Our target is a DUF892 family protein from Bacteroidota, or possibly one domain of it: MLKLNIHFSLTSTISDLNKQLQQLPPKKIAEICVRIAKHKKENKELLDYLLNESDDEDGFREKIKAETEQQFQDMNRSNLYLAKKSLRKILRMINKNCRFSGNKETEAILLIHFCKTLKASDIPYYDSQVLINMYANQQKKIATAISKLHEDLQFDYLKEMEFL

Our starting binder is a nanobody: DVQLVESGGGSVQAGGSLRLSCAASGRLSDLLVLAWFRQAPGKEREFVVAITNILGFTSYADSVKGRFTISVDNAKDTVYLQMNSLKPEDTAVYYCAANPFLSRREEDFQYWGLGTQVTVSS

Co-folded model of the target and the binder:
């Protein structure tokens, strides 16, 4: 008999939760999924991705690119401090959607698109060390994401970055 | 802001070897492209080699391919250029360059060293 030193309850492992879920009828599983979705907005958004987007990753990519472009159009560009705030908001939206997908090629595509959109925007990011660092950090994330792809894809994406 | 300092230059006979070092004052891991350029007297500065940090992709000028090797030690924040089978036409000032961006275009490099002289005698 092990002496239990657990004064703090430990959550069941994912493996244990999976076994429990597999014992349930589909209707009960659906009710649990809905309850989890209602708990947090991000859980609802993840469920929506899994149900409606995960079978069409290209369509998902285009949706997020379009949202990125819309947020660039809507951002306050009156000074670089407000532009920084808006750019961080756009990146949080991109990073959130990359977490839903878990796909490293999607992350590379969306961040490359962000960099292209920033460069085309005429925002003078090169006049601010903060914005230069933000841009460089995205390029570092792109390189890391690319490094996890097949080598032929790595070469293709690296060439795409040549003028960014 | 990053400072790059080259060392290891000098005089060597044709067929010899030299190893150049480039010490960075900041974290080399924050620099995505690392390169060597060179300039011979009376000529324009020319590309020698680049490496994409993290990805490990290298590109060499045709004139040095098979003879020169770039490497990176991120723990020591140092870039190296191993130069073997040196020829008199390799005589130049060698410059270390770095870019926090993935571009390998010469005009896009943000940081440059002051250079180190390499002289190869017949």
């Amino acid at each position: 008999m092990l002496k239990l030193n657990i004064h703090f309850s430990l959550t069941s492992t994912i493996s244990d939760l999976n076994k429990q879920l597999q014992q349930l009828p589909p209707k009960k599983i659906a009710e649990i999924c809905v309850r989890i979705a209602k708990h947090k907005k991000e859980n609802k958004e993840l469920l929506d991705y899994l149900l409606n987007e995960s079978d069409d990753e290209d369509g998902f990519r285009e949706k997020i690119k379009a949202e990125t472009e819309q947020q660039f159009q809507d951002m306050n560009r009156s000074n670089l401090y407000l532009a920084k705030k808006s750019l961080r908001k756009i990146l949080r939206m991109i990073n959130k959607n990359c977490r839903f997908s878990g796909n490293k090629e999607t992350e590379a595509i969306l961040l490359i698109h962000f960099c292209k959109t920033l460069k085309a925007s005429d925002i003078p990011y090169y006049d601010s060390q903060v914005l230069i660092n933000m841009y460089a950090n995205q390029q570092k994330k792109i390189a890391t994401a690319i490094s996890k792809l097949h080598e032929d894809l790595q070469f293709d994406y690296l060439k795409e970055m040549e003028f960014l | 802001d990053v400072q790059l300092v080259e060392s290891g230059g000098g005089s060597v006979q044709a067929g010899g070897s030299l190893r150049l070092s480039c010490a960075a004052s900041g974290r080399l891991s924050d620099l995505l492209v690392l390169a060597w350029f060179r300039q011979a007297p009376g000529k324009e500065r020319e590309f020698v080699v680049a490496i994409t940090n993290i990805l490990g992709f290298t590109s060499y000028a045709d004139s040095v391919k098979g003879r020169f090797t770039i490497s990176v030690d991120n723990a020591k924040d140092t870039v190296y250029l191993q130069m073997n089978s040196l020829k008199p036409e390799d005589t130049a000032v060698y410059y270390c360059a770095a870019n926090p961006f993935l571009s390998r275009r010469e005009e896009d490099f943000q940081y440059w060293g002051l250079g180190t002289q390499v002289t190869v005698s017949s």

We number residues sequentially along each chain, without an antibody numbering scheme. Every structure and outcome we discuss is a computed prediction, and none has been checked in the lab.

The site is a mostly helical surface near the target's C-terminus. From the binder's CDR1, D30 forms a salt bridge with target K140, and L32 lies against Q139 and K140. CDR2 covers a largely hydrophobic patch including target A143, I146, F155 and L158, while CDR3 reaches from Y135 across to E162 and F163. Each round mutates the best design so far, which we call the baseline.

## Round 1: P100R

With P100R, the binder's predicted association with the target improves. The CDR3 proline only grazes target A136 and Q139. Arginine rests against A136 and extends to hydrogen-bond with N133, a bond that proline's side chain cannot offer and the likely source of the gain. We carry R100 forward.

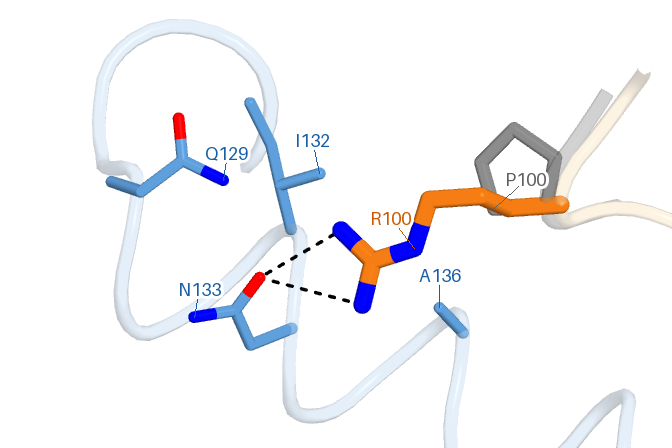
P100R is shown with target Q129, I132, N133 and A136, with the old side chain gray, the new one orange and target residues blue. Here and below, any dashes link polar atoms that lie close in one sampled model; the text goes by what most predictions agree on, which may be fewer bonds.

## Round 2: L55I, F57R and D108R

The L55I, F57R, D108R variant's modelled grip is tighter than the baseline's. In CDR2, I55 keeps leucine's contacts with target I146, S147 and L158, and adds A143. R57 gives up the ring's contact with L158 but stays against Q154 and F155 and hydrogen-bonds to the E151 backbone.

In CDR3, replacing D108 removes a negative charge beside target E162. R108 bonds to the L164 backbone, though it sits near the similarly positive K119. We cannot divide the credit, and all three mutations join the baseline.

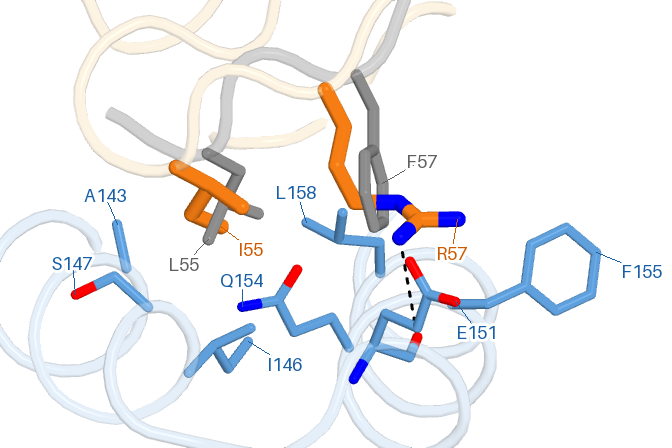
L55I and F57R are shown with target A143, I146, S147, E151, Q154, F155 and L158.

## Round 3: L32Q, I54F and S103N

In silico, L32Q, I54F and S103N together should lower affinity sharply. In the baseline, L32 and I54 both lean on target K140 and A143, while S103 hydrogen-bonds to the E162 backbone. The variant cannot be placed reliably on the target. Added polarity at 32 or bulk at 54 or 103 could be responsible, and we keep the baseline.

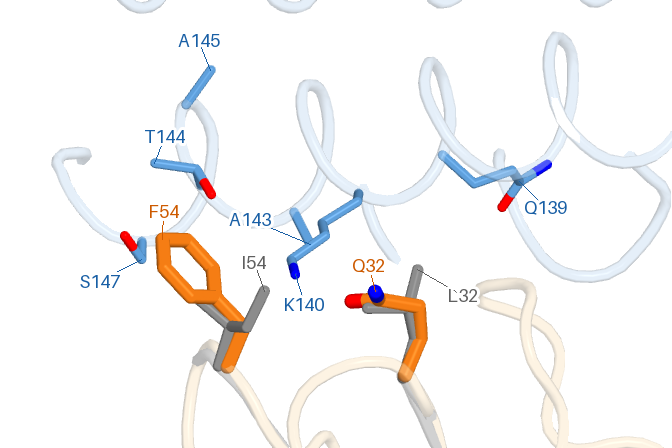
I54F and L32Q are shown near target Q139, K140, A143 and T144, with the variant laid onto the earlier design's pose.

## Round 4: N53E, R57Y and R104M

By the model's reckoning, the N53E, R57Y, R104M variant binds about as well as the baseline. Position 53 stays out of lasting contact. Y57 trades the bond to target E151 for ring contact with F155 and L158. M104 loses arginine's hold on E162, and the salt bridge from binder D30 to target K140 also disappears. Either these polar links matter little or the ring compensates. The baseline stands.

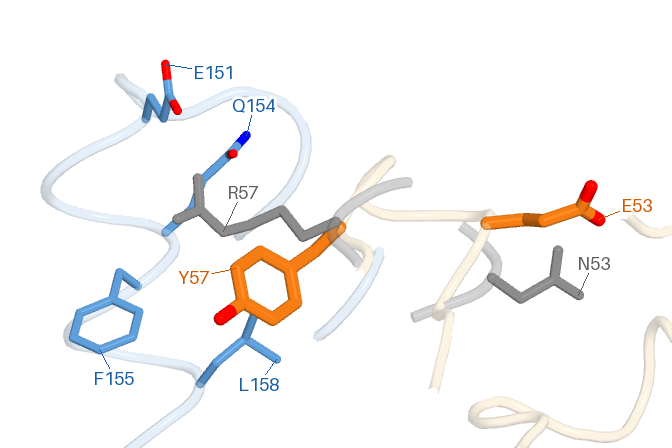
R57Y and N53E are shown with target E151, Q154, F155 and L158.

## Round 5: T58I

Following T58I, the target is expected to be bound about as well as before. Neither threonine nor isoleucine at this CDR2 position touches the target consistently, so the extra hydrophobicity presumably has nothing to work on. We keep T58.

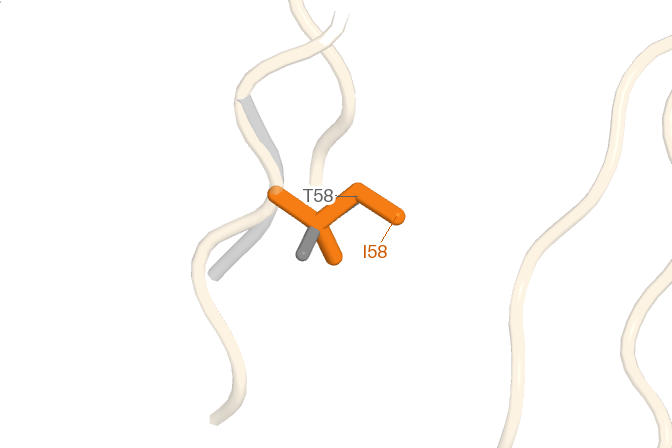
T58I is shown, with no target residue close enough to draw.

## Round 6: L31F, N53E and F101G

With L31F, N53E and F101G, the computed association improves. Positions 31 and 53 make no lasting target contact, before or after. F101 lies against target Y135, A136 and Q139, whereas glycine merely brushes Q139. Elsewhere, binder I54 moves from target K140 to T144, and D30 loses its salt bridge. The contacts do not explain the gain, though glycine might let CDR3 settle more comfortably. All three mutations go forward.

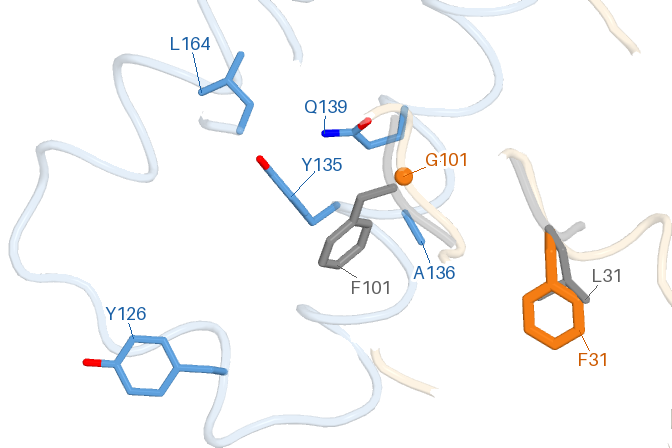
F101G and L31F are shown with target Y126, Y135, A136, Q139 and L164.

## Round 7: L102F

The L102F variant's predicted grip is far looser. This CDR3 leucine nestles among target A143, L158 and M161, with a backbone hydrogen bond to Q139. Phenylalanine keeps all of that and even reaches I142. But binder I55 loses target I146, and R57 loses its bonds to E151 and Q154. The ring may be too bulky here, unsettling CDR2 nearby. L102 stays.

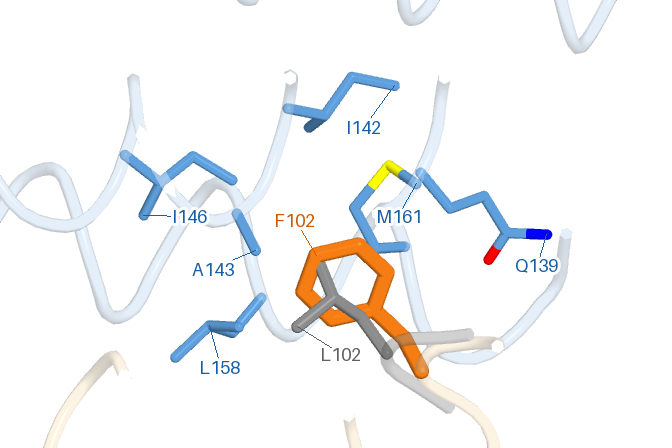
L102F is shown with target Q139, I142, A143, I146, L158 and M161.

## Round 8: I55K, G101H and R108Y

In silico, I55K, G101H and R108Y should lower affinity greatly. The binder changes position, and none of the new residues holds on to the target. Lost are I55's contacts with target I146, S147 and L158, G101's brush with Q139, and R108's backbone partner, by now F163. A charged lysine on a hydrophobic patch is a plausible culprit, but is not tested alone. We discard the variant.

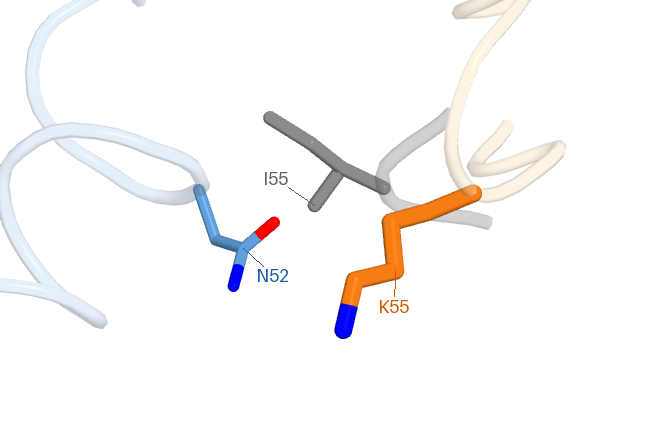
I55K is shown with target N52, with the old binder laid onto the new pose.

## Round 9: I55L, R100P and G101F

By the model's reckoning, the I55L, R100P, G101F variant is a weaker binder than the baseline. Each mutation restores a starting residue. L55 touches the same target residues as isoleucine, and F101 regains Y135 and A136 and adds Y126. P100, however, gives up the hydrogen bond to N133. Given round 1, that is the likeliest cause. The baseline is unchanged.

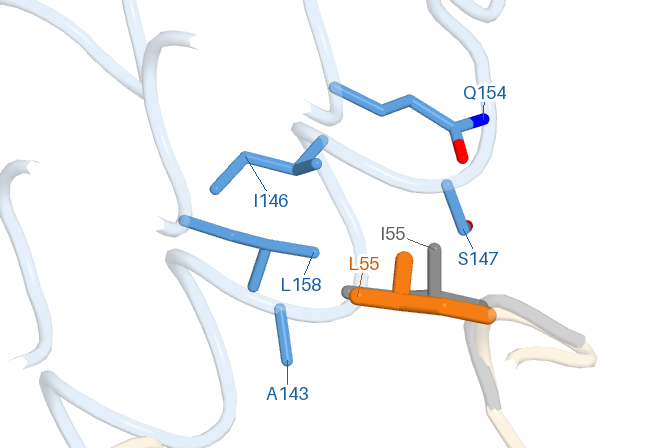
I55L is shown with target A143, I146, S147, Q154 and L158.

## Round 10: R57Y, G101F and R108S

Following R57Y, G101F and R108S, predicted binding stays about level. Y57 swaps hydrogen bonds to target E151 and Q154 for contact with F155 and L158, and F101 again covers Y135, A136 and Q139. S108 gives up the bond to F163 but also removes the positive charge near K119. These trades may cancel, and we adopt none of them.

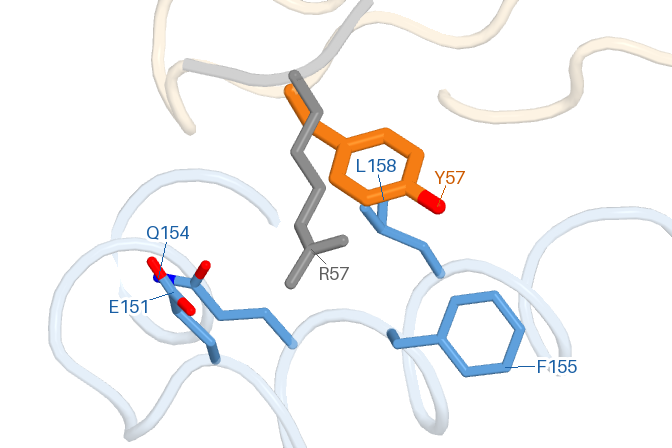
R57Y is shown with target E151, Q154, F155 and L158.

## Round 11: L32Y, S103G and R104K

With L32Y, S103G and R104K, the modelled association deteriorates badly. No dependable binding arrangement emerges. Tyrosine adds bulk where L32 meets target Q139, K140 and A143, and glycine removes the hydroxyl that S103 offers to E162. Lysine keeps R104's charge, and even methionine is tolerated there in round 4, so suspicion falls on the other two. We stay with the baseline.

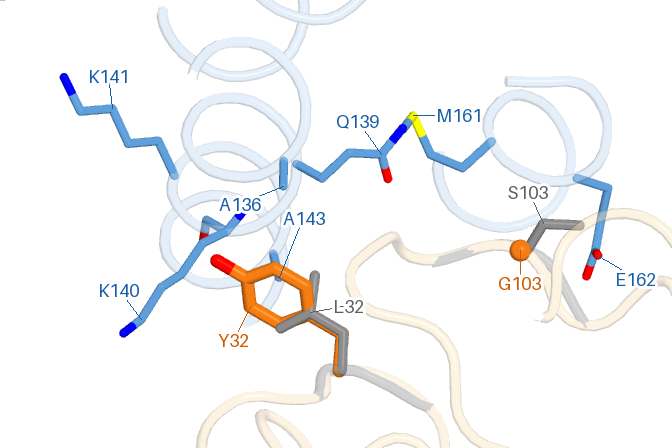
L32Y and S103G are shown near target Q139, K140, A143 and E162, with the variant laid onto the earlier design's pose.

## Round 12: I55A, G101F and R104M

The I55A, G101F, R104M variant's computed grip is much looser, and its placement is uncertain. G101F adds a ring beside target Q139, and R104M removes the charge paired with E162, yet each has appeared in a variant that holds level. That points, without proof, to alanine being too short to cover target I146 and L158 as I55 does. Nothing is carried forward.

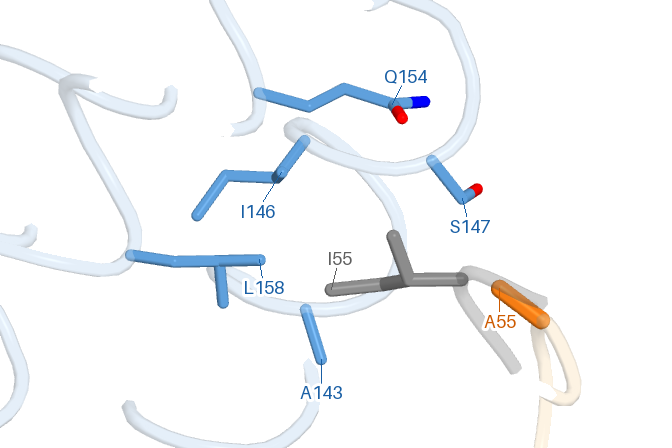
I55A is shown near target A143, I146, S147 and L158, with the variant laid onto the earlier design's pose.

## Round 13: L32Q

In silico, L32Q alone should lower affinity drastically. The model finds no convincing complex. Leucine sits against target Q139, K140 and A143, probably using their nonpolar carbons, which a polar amide would suit poorly. This mutation could account for round 3 by itself, leaving I54F and S103N unjudged. We keep L32.

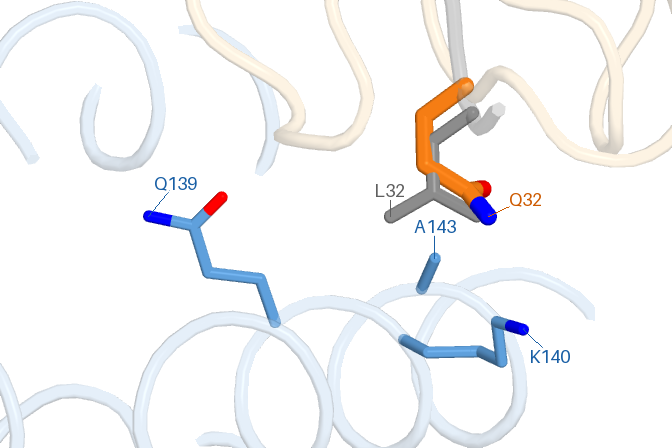
L32Q is shown with target Q139, K140 and A143.

## Round 14: I54P, R105Y and R108P

By the model's reckoning, the I54P, R105Y, R108P variant is a far weaker binder. In the baseline, I54 rests on target A143 and T144, R105 lies along E162 and F163, and R108 bonds to the F163 backbone. The variant has no trustworthy position on the target. Prolines could distort both loops, and tyrosine removes a positive charge beside E162, but we cannot separate these effects. The baseline stands.

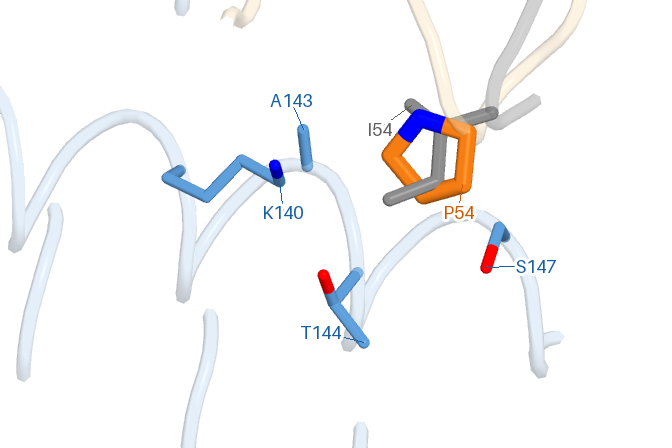
I54P is shown with target K140, A143, T144 and S147.

## Round 15: I55V, G101L and L102Y

Following I55V, G101L and L102Y, the target is predicted to be bound far less well. The shorter V55 picks up target A143 but loses I146, while L101 reaches Y135 and Q139. Y102 keeps the backbone bond to Q139 but exchanges A143 for E162. Binder R57 again loses its bonds to target E151 and Q154. The echo of round 7 suggests that a ring fits poorly at 102, though the other mutations may contribute. We keep the baseline.

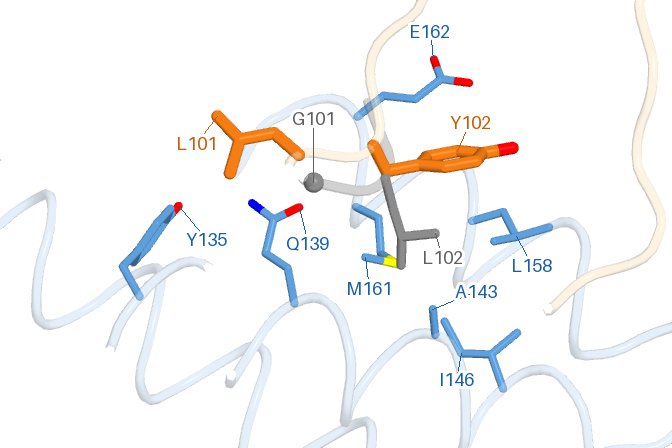
L102Y and G101L are shown with target Y135, Q139, A143, L158, M161 and E162.

## Round 16: S103R, R104Y and R105L

With S103R, R104Y and R105L, the predicted association deteriorates severely. The model cannot seat this variant with any certainty. All three original residues gather around target E162, with S103 hydrogen-bonding, R104 forming a salt bridge and R105 lying alongside. Replacing them together probably dismantles that arrangement, so we leave them as they are.

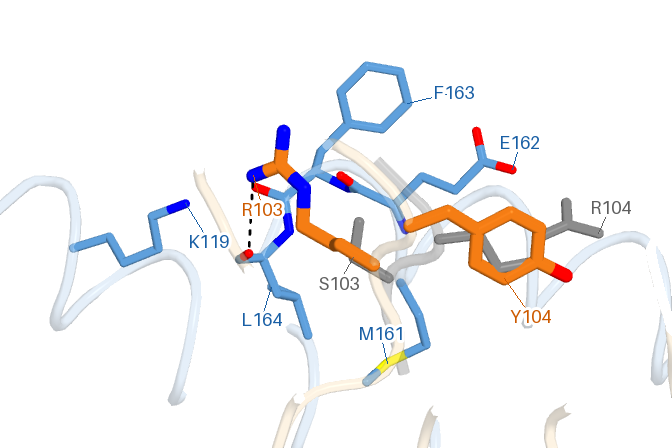
S103R and R104Y are shown with target K119, M161, E162, F163 and L164.

## What the target wants

The best design overall comes from round 6 and carries L31F, N53E, L55I, F57R, P100R, F101G and D108R. It is predicted to bind far better than the start, with a confidently modelled interface.

Its sequence is: DVQLVESGGGSVQAGGSLRLSCAASGRLSDFLVLAWFRQAPGKEREFVVAITEIIGRTSYADSVKGRFTISVDNAKDTVYLQMNSLKPEDTAVYYCAANRGLSRREERFQYWGLGTQVTVSS

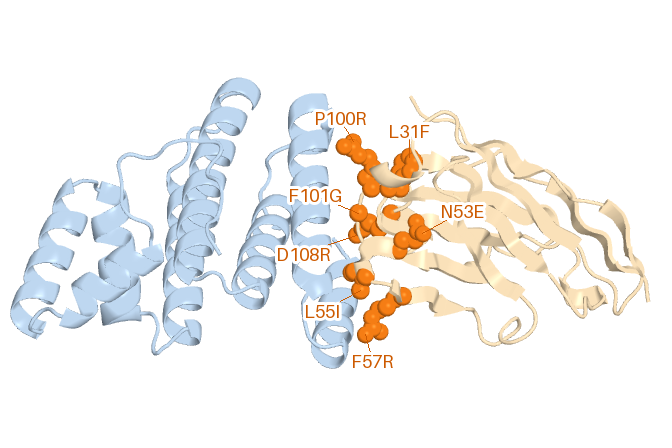
The whole final complex is shown with the target pale blue, the binder pale orange and side chains that differ from the start as orange spheres.

The predictions favor a core of medium-sized aliphatic side chains on the binder. That means leucine at 32 against target Q139, K140 and A143, leucine at 102 among A143, L158 and M161, and isoleucine or leucine at 55 over I146 and L158, with I54 alongside.

Around that core, they favor arginine at 100 reaching target N133, and the binder's S103, R104 and R105 gathered at E162, although the salt bridge itself appears dispensable. There seems to be more freedom elsewhere: arginine or tyrosine at 57, glycine or phenylalanine at 101, and arginine or serine at 108.

The clearest things to avoid are glutamine at 32 and phenylalanine at 102, each very costly in the model on its own. From combined mutations, and so less certainly, the predictions also disfavor tyrosine at either position, a small or charged residue at 55, prolines at the loop contacts, and wholesale replacement of the residues facing target E162.